User: A phenylalanine in a loop of the peroxide operon regulator from Chlorobiaceae is ringed by side chains from a 94-residue minibinder. How does the rest of the binder sit?

Target: MAEHTESLIMEEFMKSCRAHGLKVTPQRLAIYRMLIGSKEHPSADAVYRRIHQQYPSISFDTVNRTLLTFVDMGLIDTVESHQGVRRYDTDTSTHHHLHCVKCGKIVDFYNPGLDEIEIPEEVVQGFTIIAKRVVISGICPACAVSMQSKKE

Starting binder: HHDPNRLEIALDITLLEPGTGRRVFLRLDLDIDYGDDSEDEEKEVEVTATLTRRSRDDDGRERERRRQMTKRMPRRRAKNIQRFFVEVLREFAQ

Predicted structure:
């Protein structure tokens, strides 16, 4: 089951690379594999640190440009954190985020009502809306439990 | 430090420019300070709204424009966050 799902994901990656004229290199594949295997919404620095372990000669700039290219291709989305550090999300389906102000964790949540926020035409001005996402800042369950234990 | 009488929410909108296909990112940040846990719908809250527009030039350089307003309003206006986002966006569009 997991092998079949990963195979389908990798086929879509190859298709997208061909459509955009992007050569599939071991480094680009490793970056993409790291992203789809994680639920952590990593920053460019976090991706770089992990990829550098496999490819010591890779530069941060190469990792950063690759991530931005993946965004331009629609393979991943950007997520702006409360602290202004850009993170990346491999789930491009409609969903929303809870951002923990204590640990910085980003948690996905689903809400059809929030999916359907109607953006006024005077704001859109003839552009096409391709994504809408609500972000709520709060405290994740793990941090909430930790804070209660600290009080006791 | 978490303040239970303060709510920070944002709406991220990705737009595609017709003809060019250029992506434009709009983000509306709302910082709602309720002050206390009152249920009085007419009691005022302070809202700081920040609208950020980000795009990338033909050279690949990012451009960012930011506008901000702070207003006091009755709590009832902030109860429905879907509607509230829309109302604030309209205000910036004027």
């Amino acid at each position: 089951m997991a092998e079949h799902t990963e195979s389908l994901i990798m086929e879509e990656f190859m298709k997208s690379c061909r459509a955009h004229g992007l050569k599939v290199t071991p480094q680009r594949l490793a970056i993409y594999r790291m992203l789809i295997g994680s639920k952590e919404h990593p920053s460019a620095d976090a991706v770089y640190r992990r990829i550098h372990q496999q490819y010591p000669s890779i530069s941060f700039d190469t990792v950063n440009r690759t991530l931005l290219t993946f965004v331009d291709m629609g393979l991943i989305d950007t997520v702006e954190s409360h602290q202004g550090v850009r993170r990346y999300d491999t789930d491009t389906s409609t969903h929303h985020h809870l951002h923990c102000v204590k640990c910085g964790k980003i948690v996905d949540f689903y809400n059809p009502g929030l999916d359907e926020i109607e953006i006024p035409e005077e704001v859109v001005q003839g552009f096409t809306i391709i994504a809408k996402r609500v972000v709520i800042s709060g405290i994740c369950p793990a941090c909430a439990v930790s804070m209660q234990s600290k009080k006791e | 430090h978490h303040d239970p009488n303060r709510l920070e929410i944002a709406l991220d909108i990705t737009l595609l420019e017709p003809g060019t296909g250029r992506r434009v990112f709009l983000r509306l940040d709302l910082d709602i300070d309720y002050g206390d846990d009152s249920e009085d719908e007419e009691k005022e809250v302070e809202v700081t709204a920040t609208l950020t527009r980000r795009s990338r030039d033909d050279d690949g350089r990012e451009r960012e424009r930011r506008r901000q307003m702070t207003k006091r309003m009755p709590r009832r206006r902030a109860k429905n966050i879907q509607r509230f986002f829309v109302e604030v966006l309209r205000e910036f569009a004027q």

Reply: Its first strand pairs with the target's T128–S137 strand, beside that phenylalanine, F127. Its second helix covers target L114 through V123, and its other strands reach target D72, E80 and R86. Every structure and binding verdict here is computed, not measured.

User: The starting design is our template, the best so far. Does H2Y strengthen binding?

Reply: No, predicted binding matches the template's. Binder H2, in a loop, rests against target I139. The larger tyrosine also reaches target V101, without evident benefit.

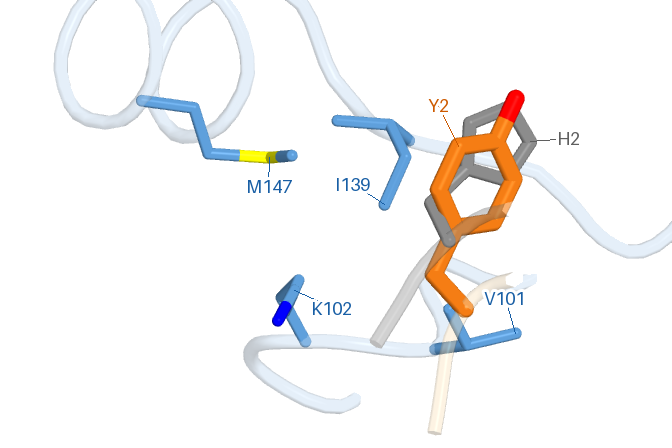
H2Y near target V101 and I139, with the old side chain gray, the new one orange and target residues blue. These views use one predicted model apiece and draw its polar contacts as dashes; some don't hold up in repeat predictions, and the text doesn't count them.

User: Should I9L be considered a downgrade?

Reply: No, it is predicted to be a lateral move. Both isomers lie against target I136 from the binder's first strand, so this hydrophobic contact seems to tolerate either branching pattern.

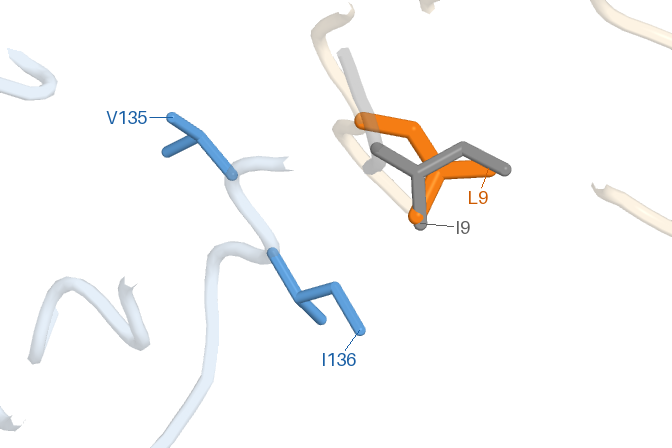
I9L beside target V135 and I136.

User: Is D12G/V24Y/V86A an upgrade?

Reply: No, the model makes it a sideways move. Binder G12 keeps the backbone hydrogen bond to target R133, which needs no side chain. Y24, on the second strand, still meets target F127, and helical A86 still meets target P120.

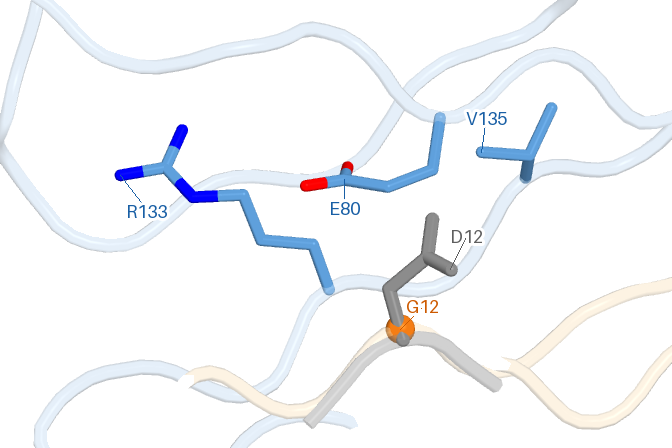
D12G with target E80, R133 and V135.

User: True or false: E8P binds less tightly than the template.

Reply: False, predicted binding is roughly equal. This first-strand position gives up a hydrogen bond to target H82, but proline nestles against target S137, perhaps compensating. Backbone pairing with S137 survives, since proline can still accept a hydrogen bond.

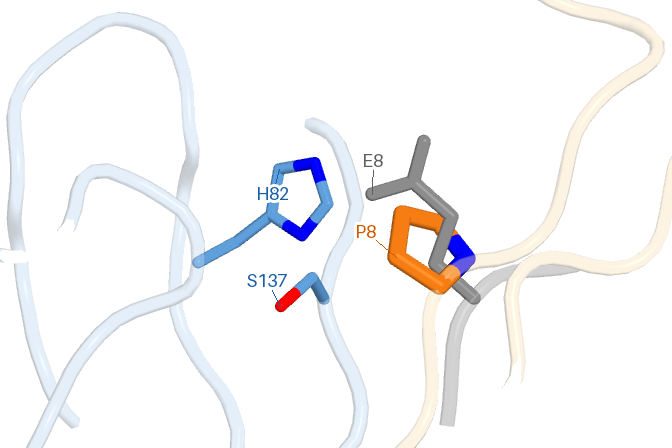
E8P near target H82 and S137.

User: Does L16D/R23Y/F85I hold the target more firmly?

Reply: No, less firmly in the prediction. Binder D16 keeps its backbone bond to target T128 but puts a charge against hydrophobic I130. On the second strand, Y23 loses the arginine's hydrogen bond to the target's D72 backbone and its I130 contact, touching V71 instead. Helical I85 trades target V134 for I117. Poorer coverage of I130 is a plausible cause, but no edit is isolated.

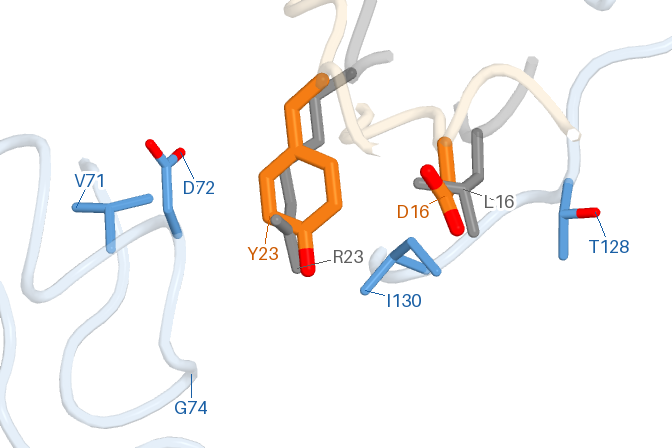
L16D/R23Y with target V71, D72, T128 and I130.

User: Does D12A/R27A/F85Y bring stronger binding?

Reply: No, computed binding stays level. Binder A12 keeps its pairing with target R133 and touches E80. A27, on the second strand, also touches E80 but loses the hydrogen bond to its backbone. Y85 leaves target V134 and only grazes I117, suggesting the V134 contact is not essential.

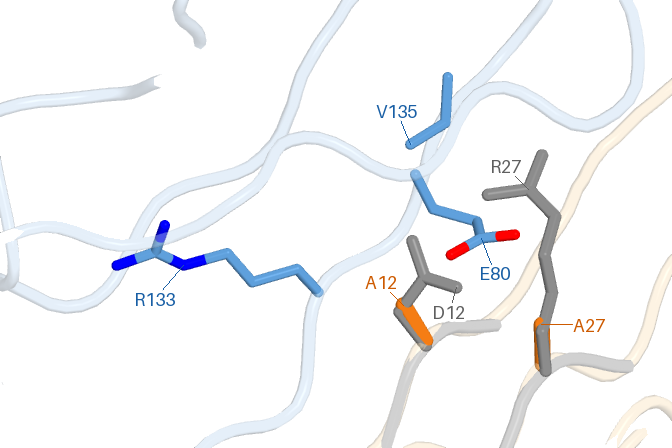
D12A/R27A with target E80, R133 and V135.

User: Would E8P/Q82A/R90Q count as a downgrade?

Reply: No, the prediction is essentially unchanged. Binder P8 behaves as before. In the helix, A82 retains target I117 but loses L114 and the hydrogen bond to G113's backbone. Q90 stays against target P120 without the salt bridge to E122. Those polar links appear dispensable here.

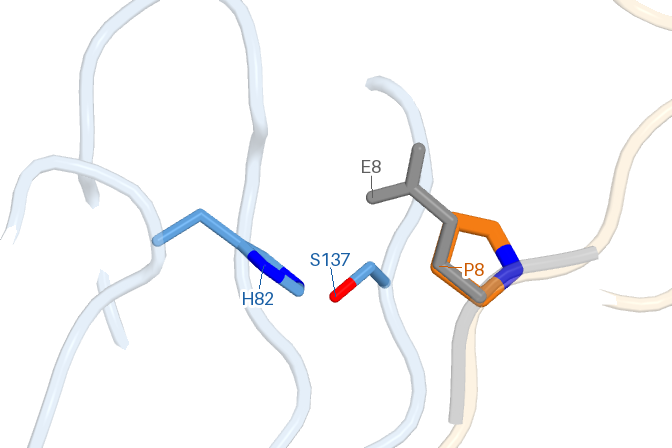
E8P beside target H82 and S137.

User: Is H2Y/E8P/D12N an upgrade?

Reply: Yes, it is a predicted upgrade and becomes the template. Binder Y2 touches target I139, P8 lies against H82 and S137, and N12 keeps the R133 pairing. Elsewhere, binder F25 gains contact with target V71, and R56 sits closer against D72. Asparagine removes a negative charge near target E80, which might help. Yet other variants lacking that charge show no gain, nor do H2Y and E8P singly, so the credit stays with the combination.

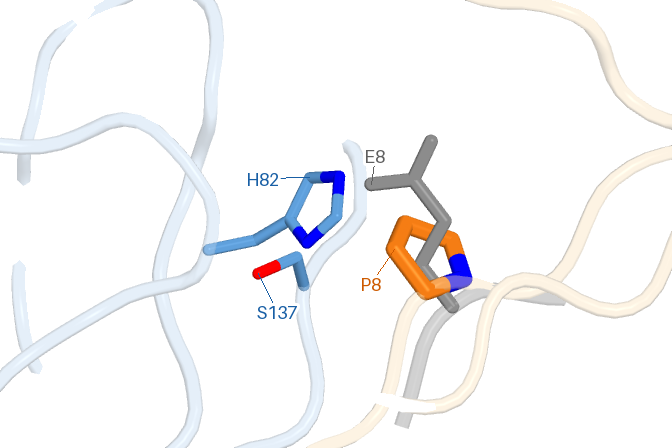
E8P with target H82 and S137.

User: True or false: N12K binds less tightly than this template.

Reply: False, modelled binding is about equal. Lysine keeps the R133 pairing and adds a salt bridge to target D77 and hydrogen bonds to T78. The cost of desolvating and immobilizing a long, charged side chain may cancel that gain. N12 stays.

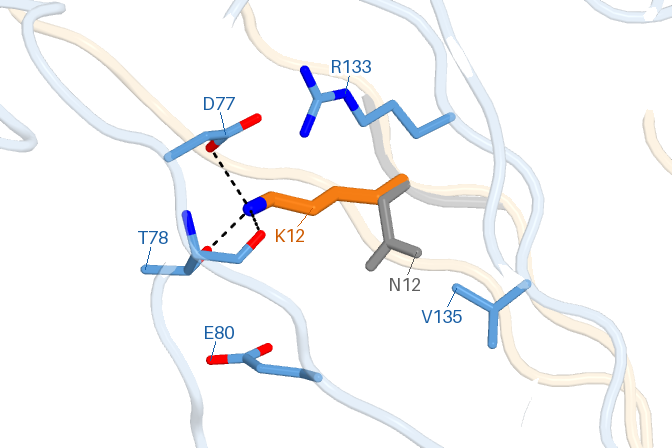
N12K with target D77, T78 and R133.

User: Does R56Q leave the target bound more firmly?

Reply: No, it is expected to be held less firmly. From the binder's third strand, R56 forms a salt bridge with target D72 and lies against L68. Shorter, neutral glutamine makes no lasting contact, suggesting that this target helix favors both reach and positive charge.

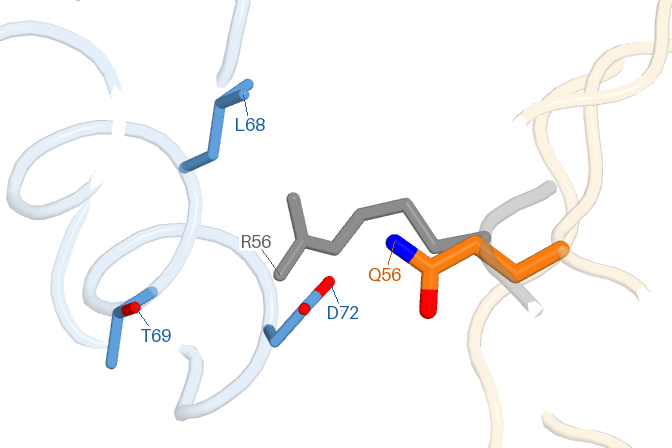
R56Q near target L68, T69 and D72.

User: Does R27P bring about stronger binding?

Reply: Yes, stronger binding is predicted, and it joins the template. Binder R27 touches target E80 and S81 and hydrogen-bonds to their backbones, whereas proline makes no persistent contact. Nearby, binder D29 now leans on target H82 and hydrogen-bonds to it, while R90 loses its bridge to target E122. Proline may reshape the strand or let the target loop settle against D29. Simply removing arginine may not suffice, since the earlier combination containing R27A stays level.

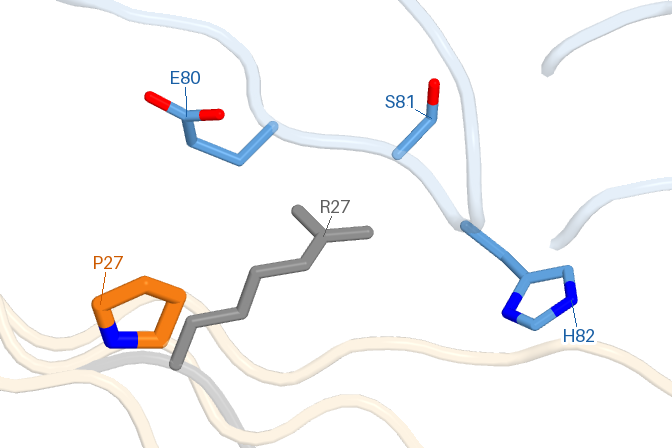
R27P beside target E80, S81 and H82.

User: Should A10V/R77A/Q82A be considered a downgrade?

Reply: No, it is a lateral move in the model. On the first strand, V10 keeps its backbone bond to target V135 and adds contact with S81 and H82. Binder position 77, in the first helix, is off the interface either way. A82 loses target G113 and L114, and binder I81 also leaves L114. Gains and losses may offset each other.

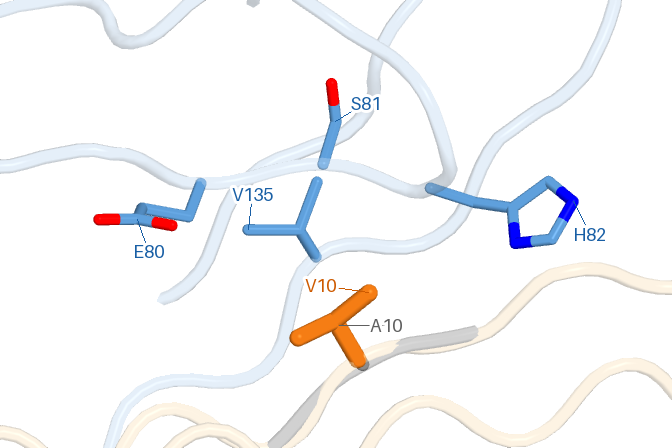
A10V with target S81, H82 and V135.

User: Is A10V/I32V/Q82A an upgrade?

Reply: No, another predicted sideways move. Binder V10 and A82 repeat those contacts, and position 32, on the second strand, does not engage the target with either residue. This time binder I81 keeps target L114, with no evident advantage.

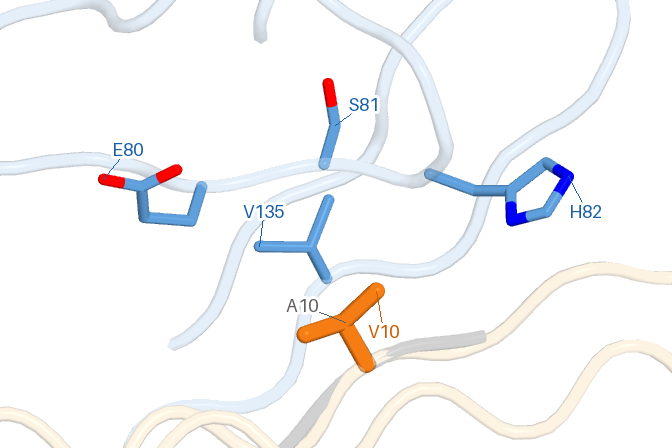
A10V near target S81, H82 and V135.

User: True or false: Q82A/V86A/R90Q binds less tightly than the template.

Reply: True, according to the prediction. All three edits shorten side chains on the binder's second helix. A82 keeps only target I117, A86 leaves P120 and just brushes I117 and E118, and Q90 still meets P120. Farther away, binder D29 loses target H82. Each edit is tolerated in other combinations, so the loss may be cumulative, or specific to this template.

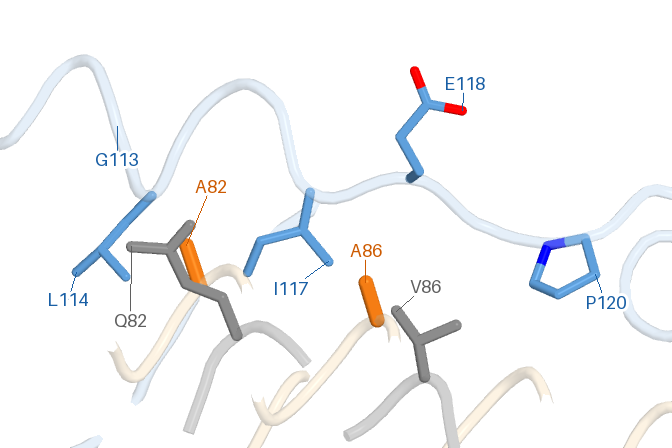
Q82A/V86A with target L114, I117, E118 and P120.

User: Does M73V/Q82P/E87A hold the target more firmly?

Reply: No, just as firmly by computation. Binder positions 73, on the fourth strand, and 87, in the second helix, stay clear of the target. P82 keeps target I117 but loses G113 and L114, while binder R90 regains its bridge to target E122. Proline often disrupts helices, and the contacts do not explain why it is tolerated here.

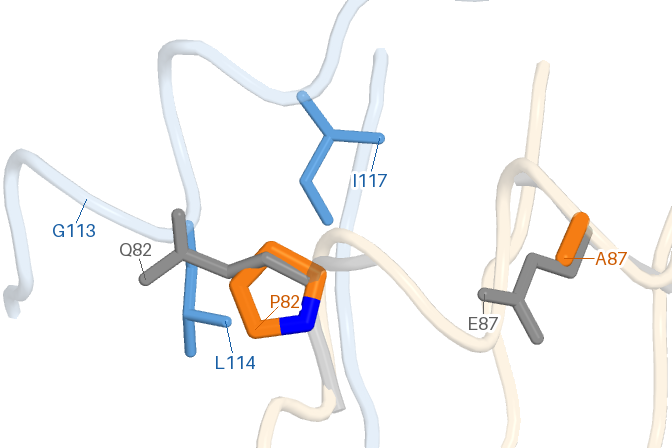
Q82P/E87A near target G113, L114 and I117.

User: Which design is best overall?

Reply: The template carrying H2Y/E8P/D12N/R27P. It has a confidently modelled interface and is predicted to bind far better than the start.

Final binder: HYDPNRLPIALNITLLEPGTGRRVFLPLDLDIDYGDDSEDEEKEVEVTATLTRRSRDDDGRERERRRQMTKRMPRRRAKNIQRFFVEVLREFAQ

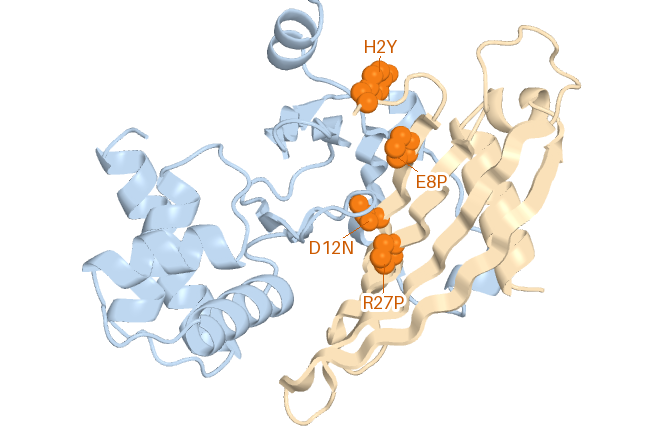
The final complex, with the target pale blue, the binder pale orange and changed side chains as orange spheres.

User: What does this target want from a binder?

Reply: The predictions favor a strand paired with the target's T128–S137 backbone, with hydrophobic side chains at binder 9, 11, 13, 15 and 16 covering target I136, I117, I119, F127 and I130. Binder L89 extends that cover over target P120 and V123. Several of these positions are never edited, so their importance is inferred from structure.

Single edits give the clearest guidance: arginine at binder 56 against target D72, and proline at 27, with D29 meeting target H82. Y2, P8 and N12 are favored as a set, although position 12 accepts varied side chains and its extra polar contacts bring no predicted gain.

The predictions argue against neutral glutamine at 56, against replacing binder L16, R23 and F85 together with aspartate, tyrosine and isoleucine, and against trimming Q82, V86 and R90 all at once.